Engineer: The target is a HIT family hydrolase from Cyanobacteriota, and the site spans several strands and loops, including a stretch near its N-terminus. The binder is an antibody Fv.

Target sequence: MELKQPIYRGGNQFIAKPNEVKTDPKTDFVKPTNGISVHLDPNKVRRFGGAYKIIYLPDTLKIIQRGRDLQHYEIVPRAANLLTFRQFNEELRKIQVIEEE

Starting heavy and light chains: VH: QVQLQESGPGLVKPSQTLSLTCSFSGFSLDDDTFNLGWIRQPSGKGLEWLAYINWEDTKNYNPSLKSRLTISKDTSKNQVSLKITSVTAADTAVYFCARVYFVSFDYWGQGTLVTVSS VL: DIQMTQSTSSLSASVGDRVTITCRASQRISKNLAWYQQKPGKAVKLLIYYASKLESGVPSRFSGSGSGTDYTLTISSLQQEDFATYFCQQSQDLPFTFGQGTKLEIK

Folding the sequences together gives this model.
Amino acid sequence: MELKQPIYRGGNQFIAKPNEVKTDPKTDFVKPTNGISVHLDPNKVRRFGGAYKIIYLPDTLKIIQRGRDLQHYEIVPRAANLLTFRQFNEELRKIQVIEEE
Amino acid sequence: QVQLQESGPGLVKPSQTLSLTCSFSGFSLDDDTFNLGWIRQPSGKGLEWLAYINWEDTKNYNPSLKSRLTISKDTSKNQVSLKITSVTAADTAVYFCARVYFVSFDYWGQGTLVTVSS
Amino acid sequence: DIQMTQSTSSLSASVGDRVTITCRASQRISKNLAWYQQKPGKAVKLLIYYASKLESGVPSRFSGSGSGTDYTLTISSLQQEDFATYFCQQSQDLPFTFGQGTKLEIK
């Protein structure tokens, strides 16, 4: 899905911690339901080490809306049974950004 | 291709529960980038956001009506429902459902009029 | 709650005119502002999102601008189909709130 507007990560580190994702305990595949946080408002994430606008997202990943804040999104695997936790972090490292002043 | 259609009772008596259904096509609430929301418009007045719901069943309500509102979904039928309890004449309005995408309401139904009258 | 004010409730104009509709927020909304068009008996249409971005399928004569608390919708050359009511909406904080509307009428 093409993004209609800019979306930002707080801090320039695209890596998931184990507690940020849910995995299938049998296969280690990351479920496409929880991932790393991004936000539509750069001012709400700048305090985490700067606001970084996503300009390239690998097609193995997608951005989902989660939680009560409609401006809160998460980067997750595009499909179930696609990426193990290690593979998910490998795809996250391919994300390209530009710092938003 | 995206279409939304509201349906409702037309006429509801005071103190009763108003039940509304939004039927939609061209997208799914299993699609995790979309929410569905309800907005109303009393005659000759502005728009008032009521509630929204997302794919994981996260719900938000306008706090001015929160105790009277219930939003729910049936993803197998592509339907979202809104109930408003203890209605009064102030609840007379045209009710709209709309898809929420990137915090905007990008597709709306045509609306359904609900009149609260004895 | 963030209050959205459209100071003009009704505006008369002629085909070909340049029309500007304003919207003011009671606090800063960081461009989280959308514009909608409403015609009787028809579904509401999204015109502009993120203050200035044009929704797909909306004619290029529509444009949006603004920042902070002050936002505008401009129609560069009014067409007959543009006579409608226009609403702004903020999405900075819940509850989402709308301006009261500006009805654009034939002069």
């Amino acid at each position: 899905m093409e993004l209609k507007q800019p979306i930002y990560r707080g801090g320039n580190q695209f890596i998931a911690k184990p507690n940020e994702v849910k995995t299938d305990p049998k296969t280690d595949f990351v479920k496409p339901t929880n991932g790393i946080s991004v936000h539509l408002d750069p001012n709400k994430v700048r305090r985490f080490g700067g606001a970084y606008k996503i300009i390239y997202l690998p097609d193995t990943l997608k951005i989902i809306q989660r939680g009560r804040d409609l401006q809160h999104y998460e980067i997750v695997p595009r499909a179930a049974n696609l990426l193990t936790f290690r593979q998910f972090n490998e795809e996250l490292r391919k994300i390209q950004v530009i710092e938003e002043e | 291709q995206v279409q939304l259609q509201e349906s409702g009772p037309g006429l509801v008596k005071p103190s009763q529960t108003l039940s509304l259904t939004c039927s939609f096509s061209g997208f799914s609430l299993d699609d995790d980038t979309f929410n569905l929301g309800w907005i109303r418009q009393p005659s000759g007045k502005g728009l008032e956001w009521l509630a929204y719901i997302n794919w994981e069943d996260t719900k938000n309500y306008n706090p001015s009506l929160k105790s009277r509102l219930t939003i729910s979904k049936d993803t197998s039928k592509n339907q979202v429902s809104l109930k408003i309890t203890s209605v009064t004449a102030a609840d007379t309005a045209v009710y709209f459902c709309a898809r929420v995408y990137f915090v905007s309401f990008d597709y709306w139904g045509q609306g359904t009029l609900v009149t609260v009258s004895s | 709650d963030i209050q959205m004010t459209q100071s003009t409730s009704s505006l008369s104009a002629s085909v070909g005119d340049r029309v500007t509709i304003t919207c003011r927020a009671s606090q800063r909304i960081s461009k989280n502002l959308a514009w909608y068009q409403q015609k009787p008996g028809k579904a509401v249409k999204l015109l502009i999102y993120y203050a200035s971005k044009l929704e797909s399928g909306v004619p290029s004569r529509f444009s949006g601008s603004g920042s902070g608390t002050d936002y505008t919708l401009t129609i560069s050359s009014l067409q007959q189909e543009d006579f409608a009511t226009y609403f702004c909406q903020q999405s900075q904080d819940l509850p989402f709130t709308f301006g009261q509307g500006t009805k654009l009428e034939i002069k």

Analyst: Every structure here is a model of the complex, and every outcome is predicted from such models rather than measured. Binder residues are marked heavy or light and numbered sequentially along each chain, not by an antibody scheme. Each step builds on the best design so far and is compared with it.

Engineer: The first replacement is light Y50L in CDR-L2, where the tyrosine rests against target Q5 and P6. Does it sacrifice predicted binding strength?

Analyst: Yes, a great deal. The variant has no reliable pose, so its contacts are unknown. Aromatic rings stack well against proline, and leucine probably cannot supply that flat face.

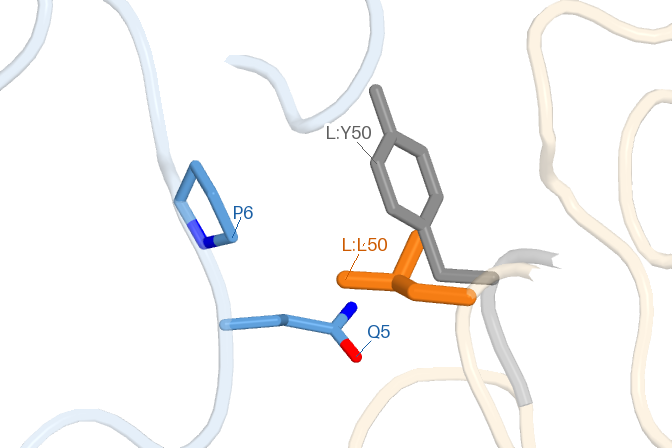
Light Y50L beside target Q5 and P6, with the old side chain gray, the new one orange and target residues blue. The close-ups each come from a single predicted structure, whose polar contacts are dashed; the text follows the consensus of the predictions, so the two can differ.

Engineer: Next come heavy D31G in CDR-H1 and light Y49E in the framework. The aspartate has no steady partner, while the tyrosine lies against target K4. Do they make the binder stickier in the model?

Analyst: No, it is predicted to be far less sticky, and its placement is uncertain. Losing the ring along the lysine could hurt, as could loosening a loop with glycine, but the effects cannot be separated.

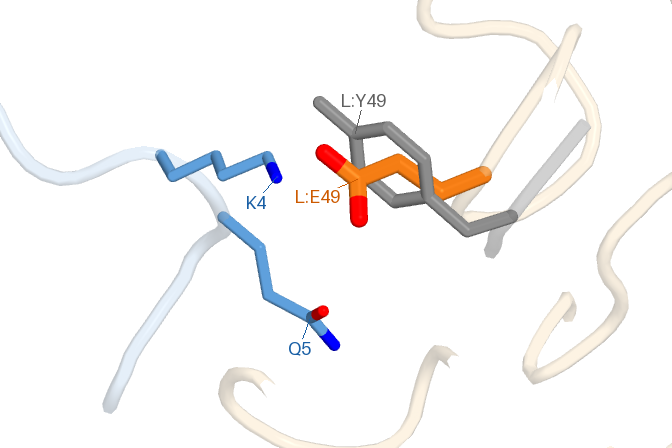
Light Y49E with target K4 and Q5.

Engineer: Heavy W55 in CDR-H2 touches target T33 and R66 and hydrogen-bonds to the target Q65 backbone. Can heavy W55E out-bind the best design so far?

Analyst: No, it is predicted to fall far short. No dependable pose emerges, but glutamate presumably replaces neither tryptophan's broad surface nor its hydrogen-bond donor.

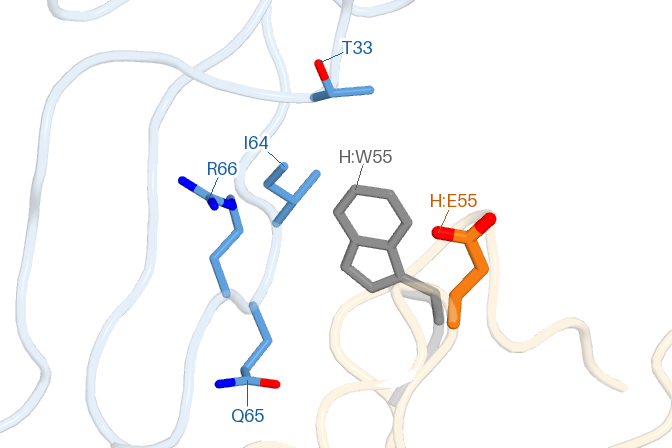
Heavy W55E, laid onto the earlier design's pose, with target T33, I64, Q65 and R66.

Engineer: Take heavy D32W with heavy N54S. The CDR-H1 aspartate forms a salt bridge with target K62, touches I64 and pairs backbones with Q65. The CDR-H2 asparagine also hydrogen-bonds to target Q65. Is this a gain-of-affinity pair?

Analyst: No, it reduces predicted affinity, and the new contacts are unclear. Tryptophan gives up the charge and serine may be too short to reach, so either could contribute.

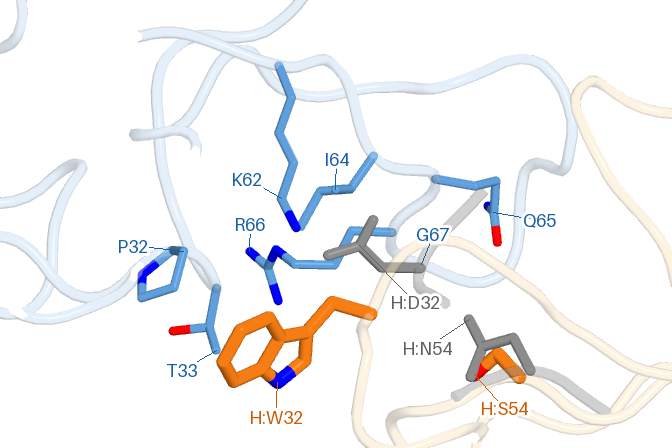
Heavy D32W and N54S with target residues including K62, I64 and Q65.

Engineer: Heavy N60 in CDR-H2 touches target R68 and hydrogen-bonds to its backbone. Would heavy N60D hurt the binder's grip?

Analyst: No, binding is expected to hold about steady. Aspartate forms a salt bridge with target R68, but the backbone bond goes, and heavy V100 leaves target L70. The trade appears even, and the starting design stays.

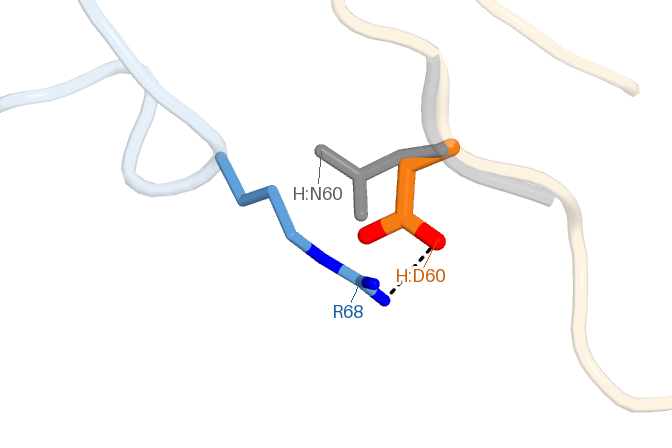
Heavy N60D beside target R68.

Engineer: Now consider heavy Y52R with light K53R. The CDR-H2 tyrosine touches target L70 and bonds to the R68 backbone, while the CDR-L2 lysine only grazes target K4. What happens to binding?

Analyst: Predicted binding increases greatly, and both replacements carry forward. Heavy R52 keeps target L70 and hydrogen-bonds to Q65 and the G67 backbone. Light R53 lies against target K4 and P6 and bonds to the K4 backbone. Light L94 also reaches target L70, though heavy N35, V100 and F102 give up contacts. Arginine's reach and hydrogen-bond donors plausibly suit these exposed backbones, but neither replacement earns the credit alone.

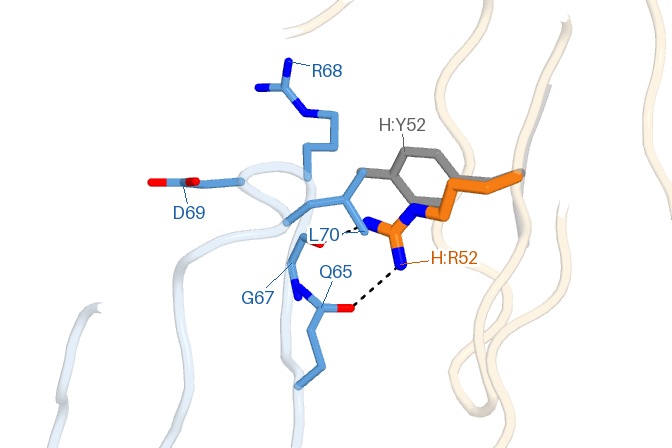
Heavy Y52R with target Q65, G67, R68 and L70.

Engineer: Heavy R52M replaces that arginine at target Q65, G67 and L70. With it comes light S91Q in CDR-L3, where serine has a backbone hydrogen bond with target Q71. Do they sacrifice binding strength?

Analyst: Yes, predicted strength drops. Methionine still meets target L70 but makes no hydrogen bonds, and glutamine only brushes target Q71. Heavy N35 regains its bond to target Q65, while heavy N60 loses its bond to target R68. The net loss of polar contacts may explain it.

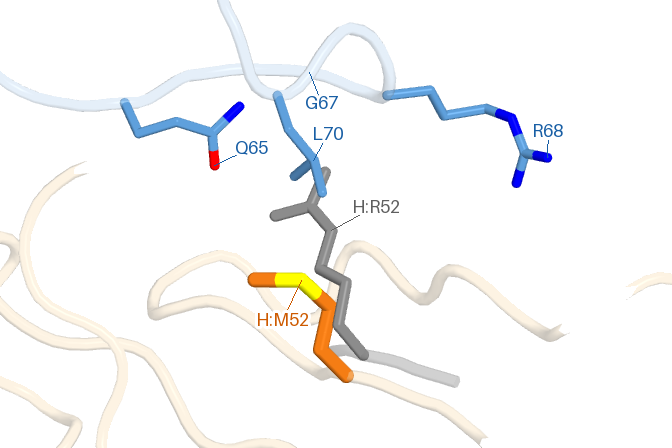
Heavy R52M with target Q65, G67, R68 and L70.

Engineer: The next step pairs heavy N60E with light Y49L. The asparagine bonds to the target R68 backbone, and the tyrosine lies along target K4. Is this binder stickier?

Analyst: No, it is computed to be far less sticky. Glutamate forms a salt bridge with target R68 and leucine still touches target K4, while light S91 loses its bond to target Q71. These contacts do not explain so large a drop.

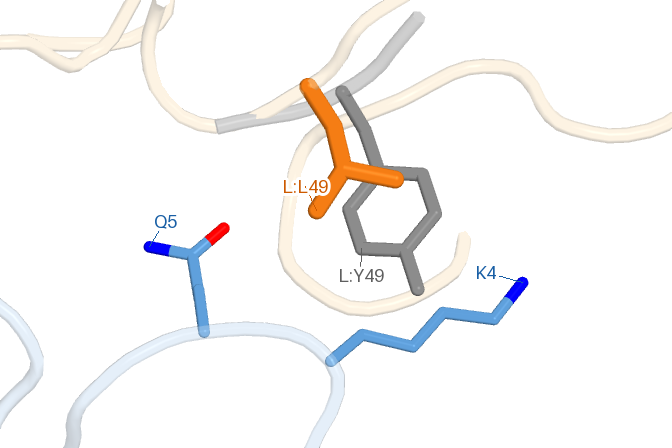
Light Y49L with target K4 and Q5.

Engineer: Light Y50V puts valine in place of the ring against target Q5 and P6. Can it out-bind the best design so far?

Analyst: No, it falls short in the prediction. Valine keeps target P6 but loses Q5, which suggests it is too small to span both.

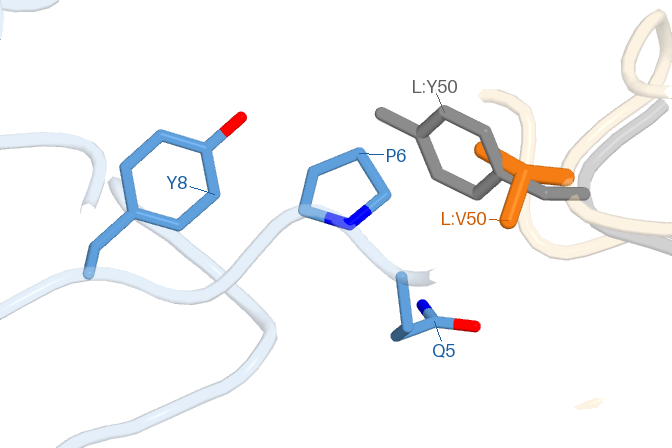
Light Y50V with target Q5, P6 and Y8.

Engineer: Consider heavy N35I with heavy F102V. The CDR-H1 asparagine skims target Q65 and L70. The CDR-H3 phenylalanine touches target Q5 and L40 and has a backbone hydrogen bond with Y73. Does affinity gain?

Analyst: No, predicted affinity falls sharply. Isoleucine settles against target Q65, valine keeps the phenylalanine's partners, and heavy V103 loses target L40. A smaller side chain may fill the space poorly, or a nonpolar one may suit target Q65 badly, but the contacts leave the cause open.

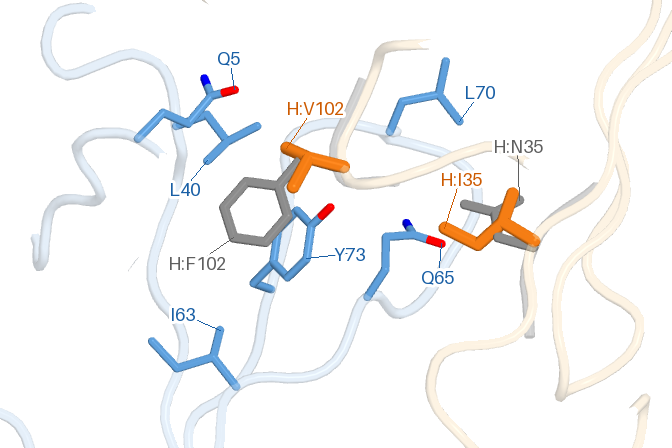
Heavy F102V and N35I with target Q5, L40, Q65, L70 and Y73.

Engineer: Heavy E56 in CDR-H2 lies against target R66, forms a salt bridge with it and bonds to the G67 backbone. Would heavy E56R hurt the grip?

Analyst: Yes, it is expected to weaken binding greatly. There is no trustworthy pose, but reversing the charge probably turns attraction to target R66 into repulsion.

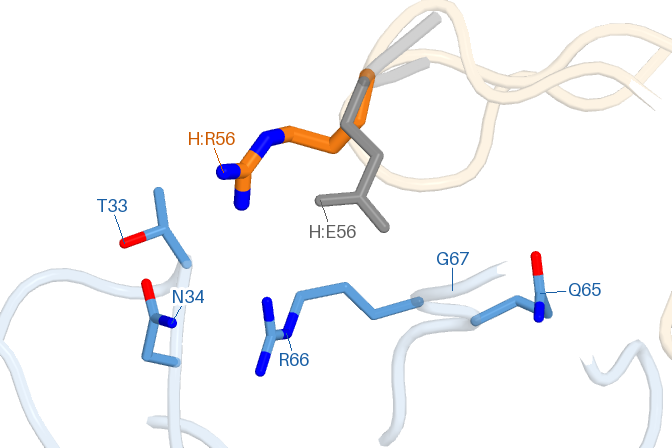
Heavy E56R with target residues including Q65, R66 and G67.

Engineer: Suppose light Y50R replaces the tyrosine over target Q5 and P6. What happens to binding?

Analyst: Predicted binding decreases. Arginine makes only glancing contact with both. Together with the leucine and valine results, this suggests that the patch prefers a ring.

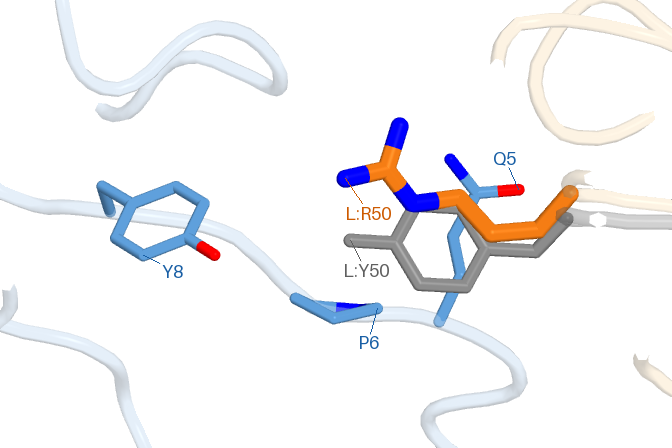
Light Y50R with target Q5, P6 and Y8.

Engineer: Heavy V103 in CDR-H3 currently touches target L40. Does heavy V103L sacrifice binding strength?

Analyst: No, predicted strength improves, and the replacement is kept. Leucine reaches target L70 and Q71 as well as L40, although light S91 loses its bond to target Q71. The extra carbon likely fills the space between the target's leucines better.

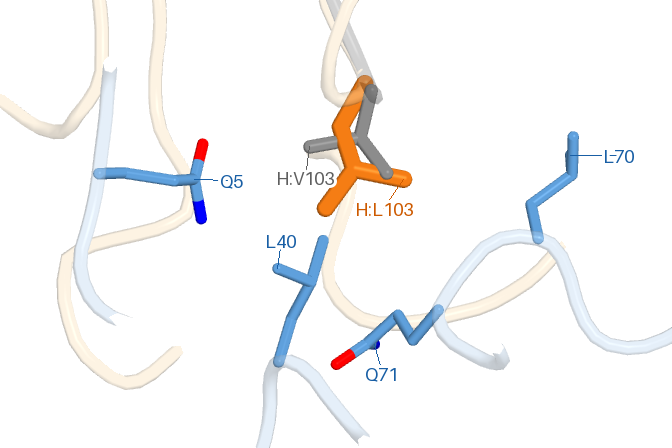
Heavy V103L with target Q5, L40, L70 and Q71.

Engineer: Heavy D31 still has no lasting contact with the target. Does heavy D31P make the binder stickier?

Analyst: Yes, it is predicted to be stickier, and it carries forward. Proline rests on target I64 and has a backbone hydrogen bond with K62. Heavy D32 loses its salt bridge to target K62 but regains backbone pairing with Q65, and heavy T33 meets target I63 and Y73. Proline's rigidity may hold CDR-H1 in a shape that fits this strand.

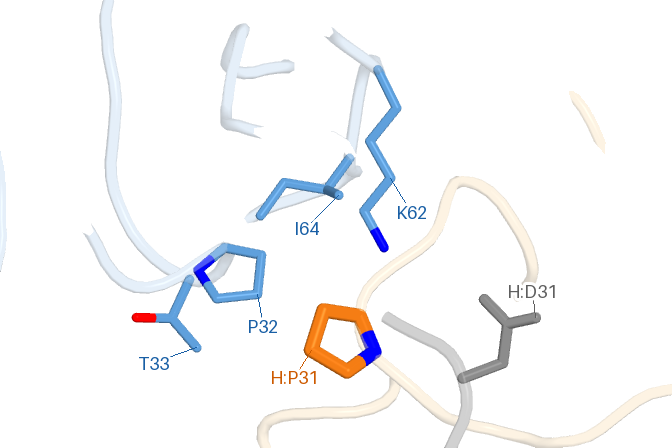
Heavy D31P, with the old binder laid onto the new pose, near target P32, T33, K62 and I64.

Engineer: Heavy N54V replaces the asparagine that hydrogen-bonds to target Q65. Can this variant out-bind the best design so far?

Analyst: No, its modelled binding falls short. Valine hardly reaches target Q65. Heavy R52 also loses its bond to target G67, heavy E56 its salt bridge to target R66, and heavy L103 its contact with target Q71. The asparagine may help position the surrounding loop.

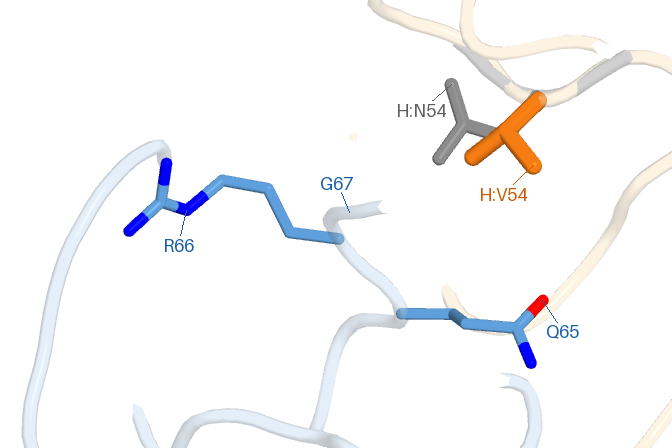
Heavy N54V with target Q65, R66 and G67.

Engineer: Heavy K59 in CDR-H2 just brushes target R68. Is heavy K59E a gain-of-affinity replacement?

Analyst: No, predicted affinity is about unchanged, so lysine stays. The glutamate has a backbone hydrogen bond with target R68 but no salt bridge, which may be why the charge matters little.

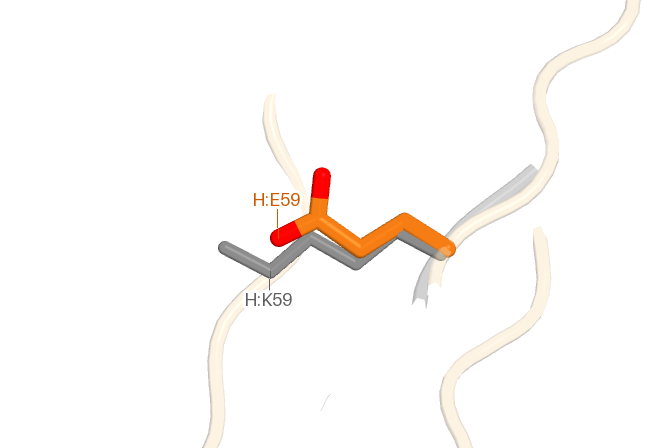
Heavy K59E, with no target residue close enough to be drawn.

Engineer: Now take heavy D32R with heavy F102S. The aspartate pairs backbones with target Q65, and the phenylalanine sits against target Q5, L40 and Y73. Would they hurt the grip?

Analyst: Yes, predicted binding weakens greatly. Arginine keeps the pairing and adds target P32 and I64, while serine trades the ring's partners for target K4. Heavy Y101 and D106 gain polar contacts, but heavy P31 loses target K62 and I64, and heavy T33 loses target I63. The new bonds apparently cannot offset the lost packing, though either replacement could be responsible.

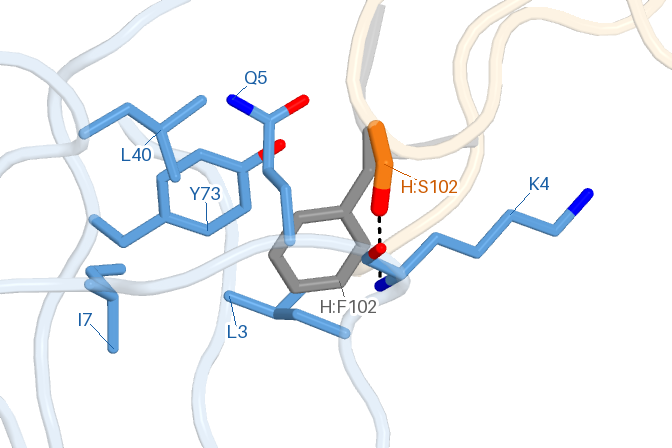
Heavy F102S with target residues including K4, Q5, L40 and Y73.

Engineer: Consider heavy N35A with heavy R52Y. The asparagine grazes target Q65 and L70, while the arginine bonds to target Q65 and G67 and touches L70. What happens to binding?

Analyst: Predicted binding decreases. Alanine finds no stable partner, and tyrosine keeps target Q65 and L70 but misses the G67 backbone. Heavy T33 also leaves target I63. That fits a preference for arginine, although the alanine may share the blame.

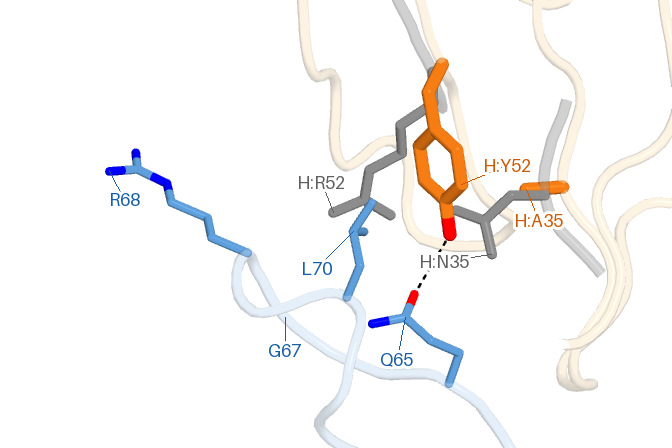
Heavy R52Y and N35A with target Q65, G67, R68 and L70.

Engineer: Which design ranks best overall?

Analyst: The one carrying heavy D31P, Y52R and V103L with light K53R. It is predicted to bind far better than the start, and its interface is modelled with confidence.

Its sequence: VH: QVQLQESGPGLVKPSQTLSLTCSFSGFSLDPDTFNLGWIRQPSGKGLEWLARINWEDTKNYNPSLKSRLTISKDTSKNQVSLKITSVTAADTAVYFCARVYFLSFDYWGQGTLVTVSS VL: DIQMTQSTSSLSASVGDRVTITCRASQRISKNLAWYQQKPGKAVKLLIYYASRLESGVPSRFSGSGSGTDYTLTISSLQQEDFATYFCQQSQDLPFTFGQGTKLEIK

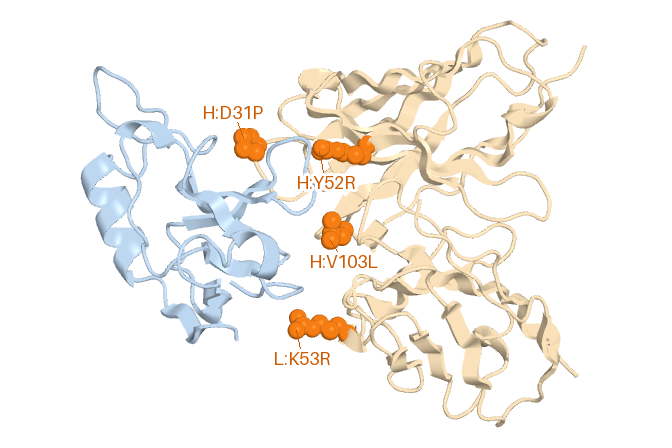
The whole final complex, with the target pale blue, the binder pale orange and side chains that differ from the start as orange spheres.

Engineer: So what does this target want from a binder?

Analyst: The predictions favor nonpolar bulk around target L40, L70 and Y73, supplied by leucine at heavy 103 and phenylalanine at heavy 102. Along target K62 to G67, they favor proline at heavy 31, backbone pairing at heavy 32, hydrogen-bonding arginine and asparagine at heavy 52 and 54, a broad tryptophan at heavy 55, and a negative charge at heavy 56. Around target K4 to P6, they favor tyrosines at light 49 and 50 and arginine at light 53. The evidence for heavy 32, 52 and 102 and light 49 and 53 comes only from paired replacements, so it is less certain.

Acids at heavy 59 or 60 bring no predicted gain despite the nearby target R68. The changes to avoid, by these predictions, are a positive charge at heavy 56, loss of the hydrogen bond at heavy 54, and smaller or charged side chains in place of the rings at heavy 55 and 102 and light 49 and 50.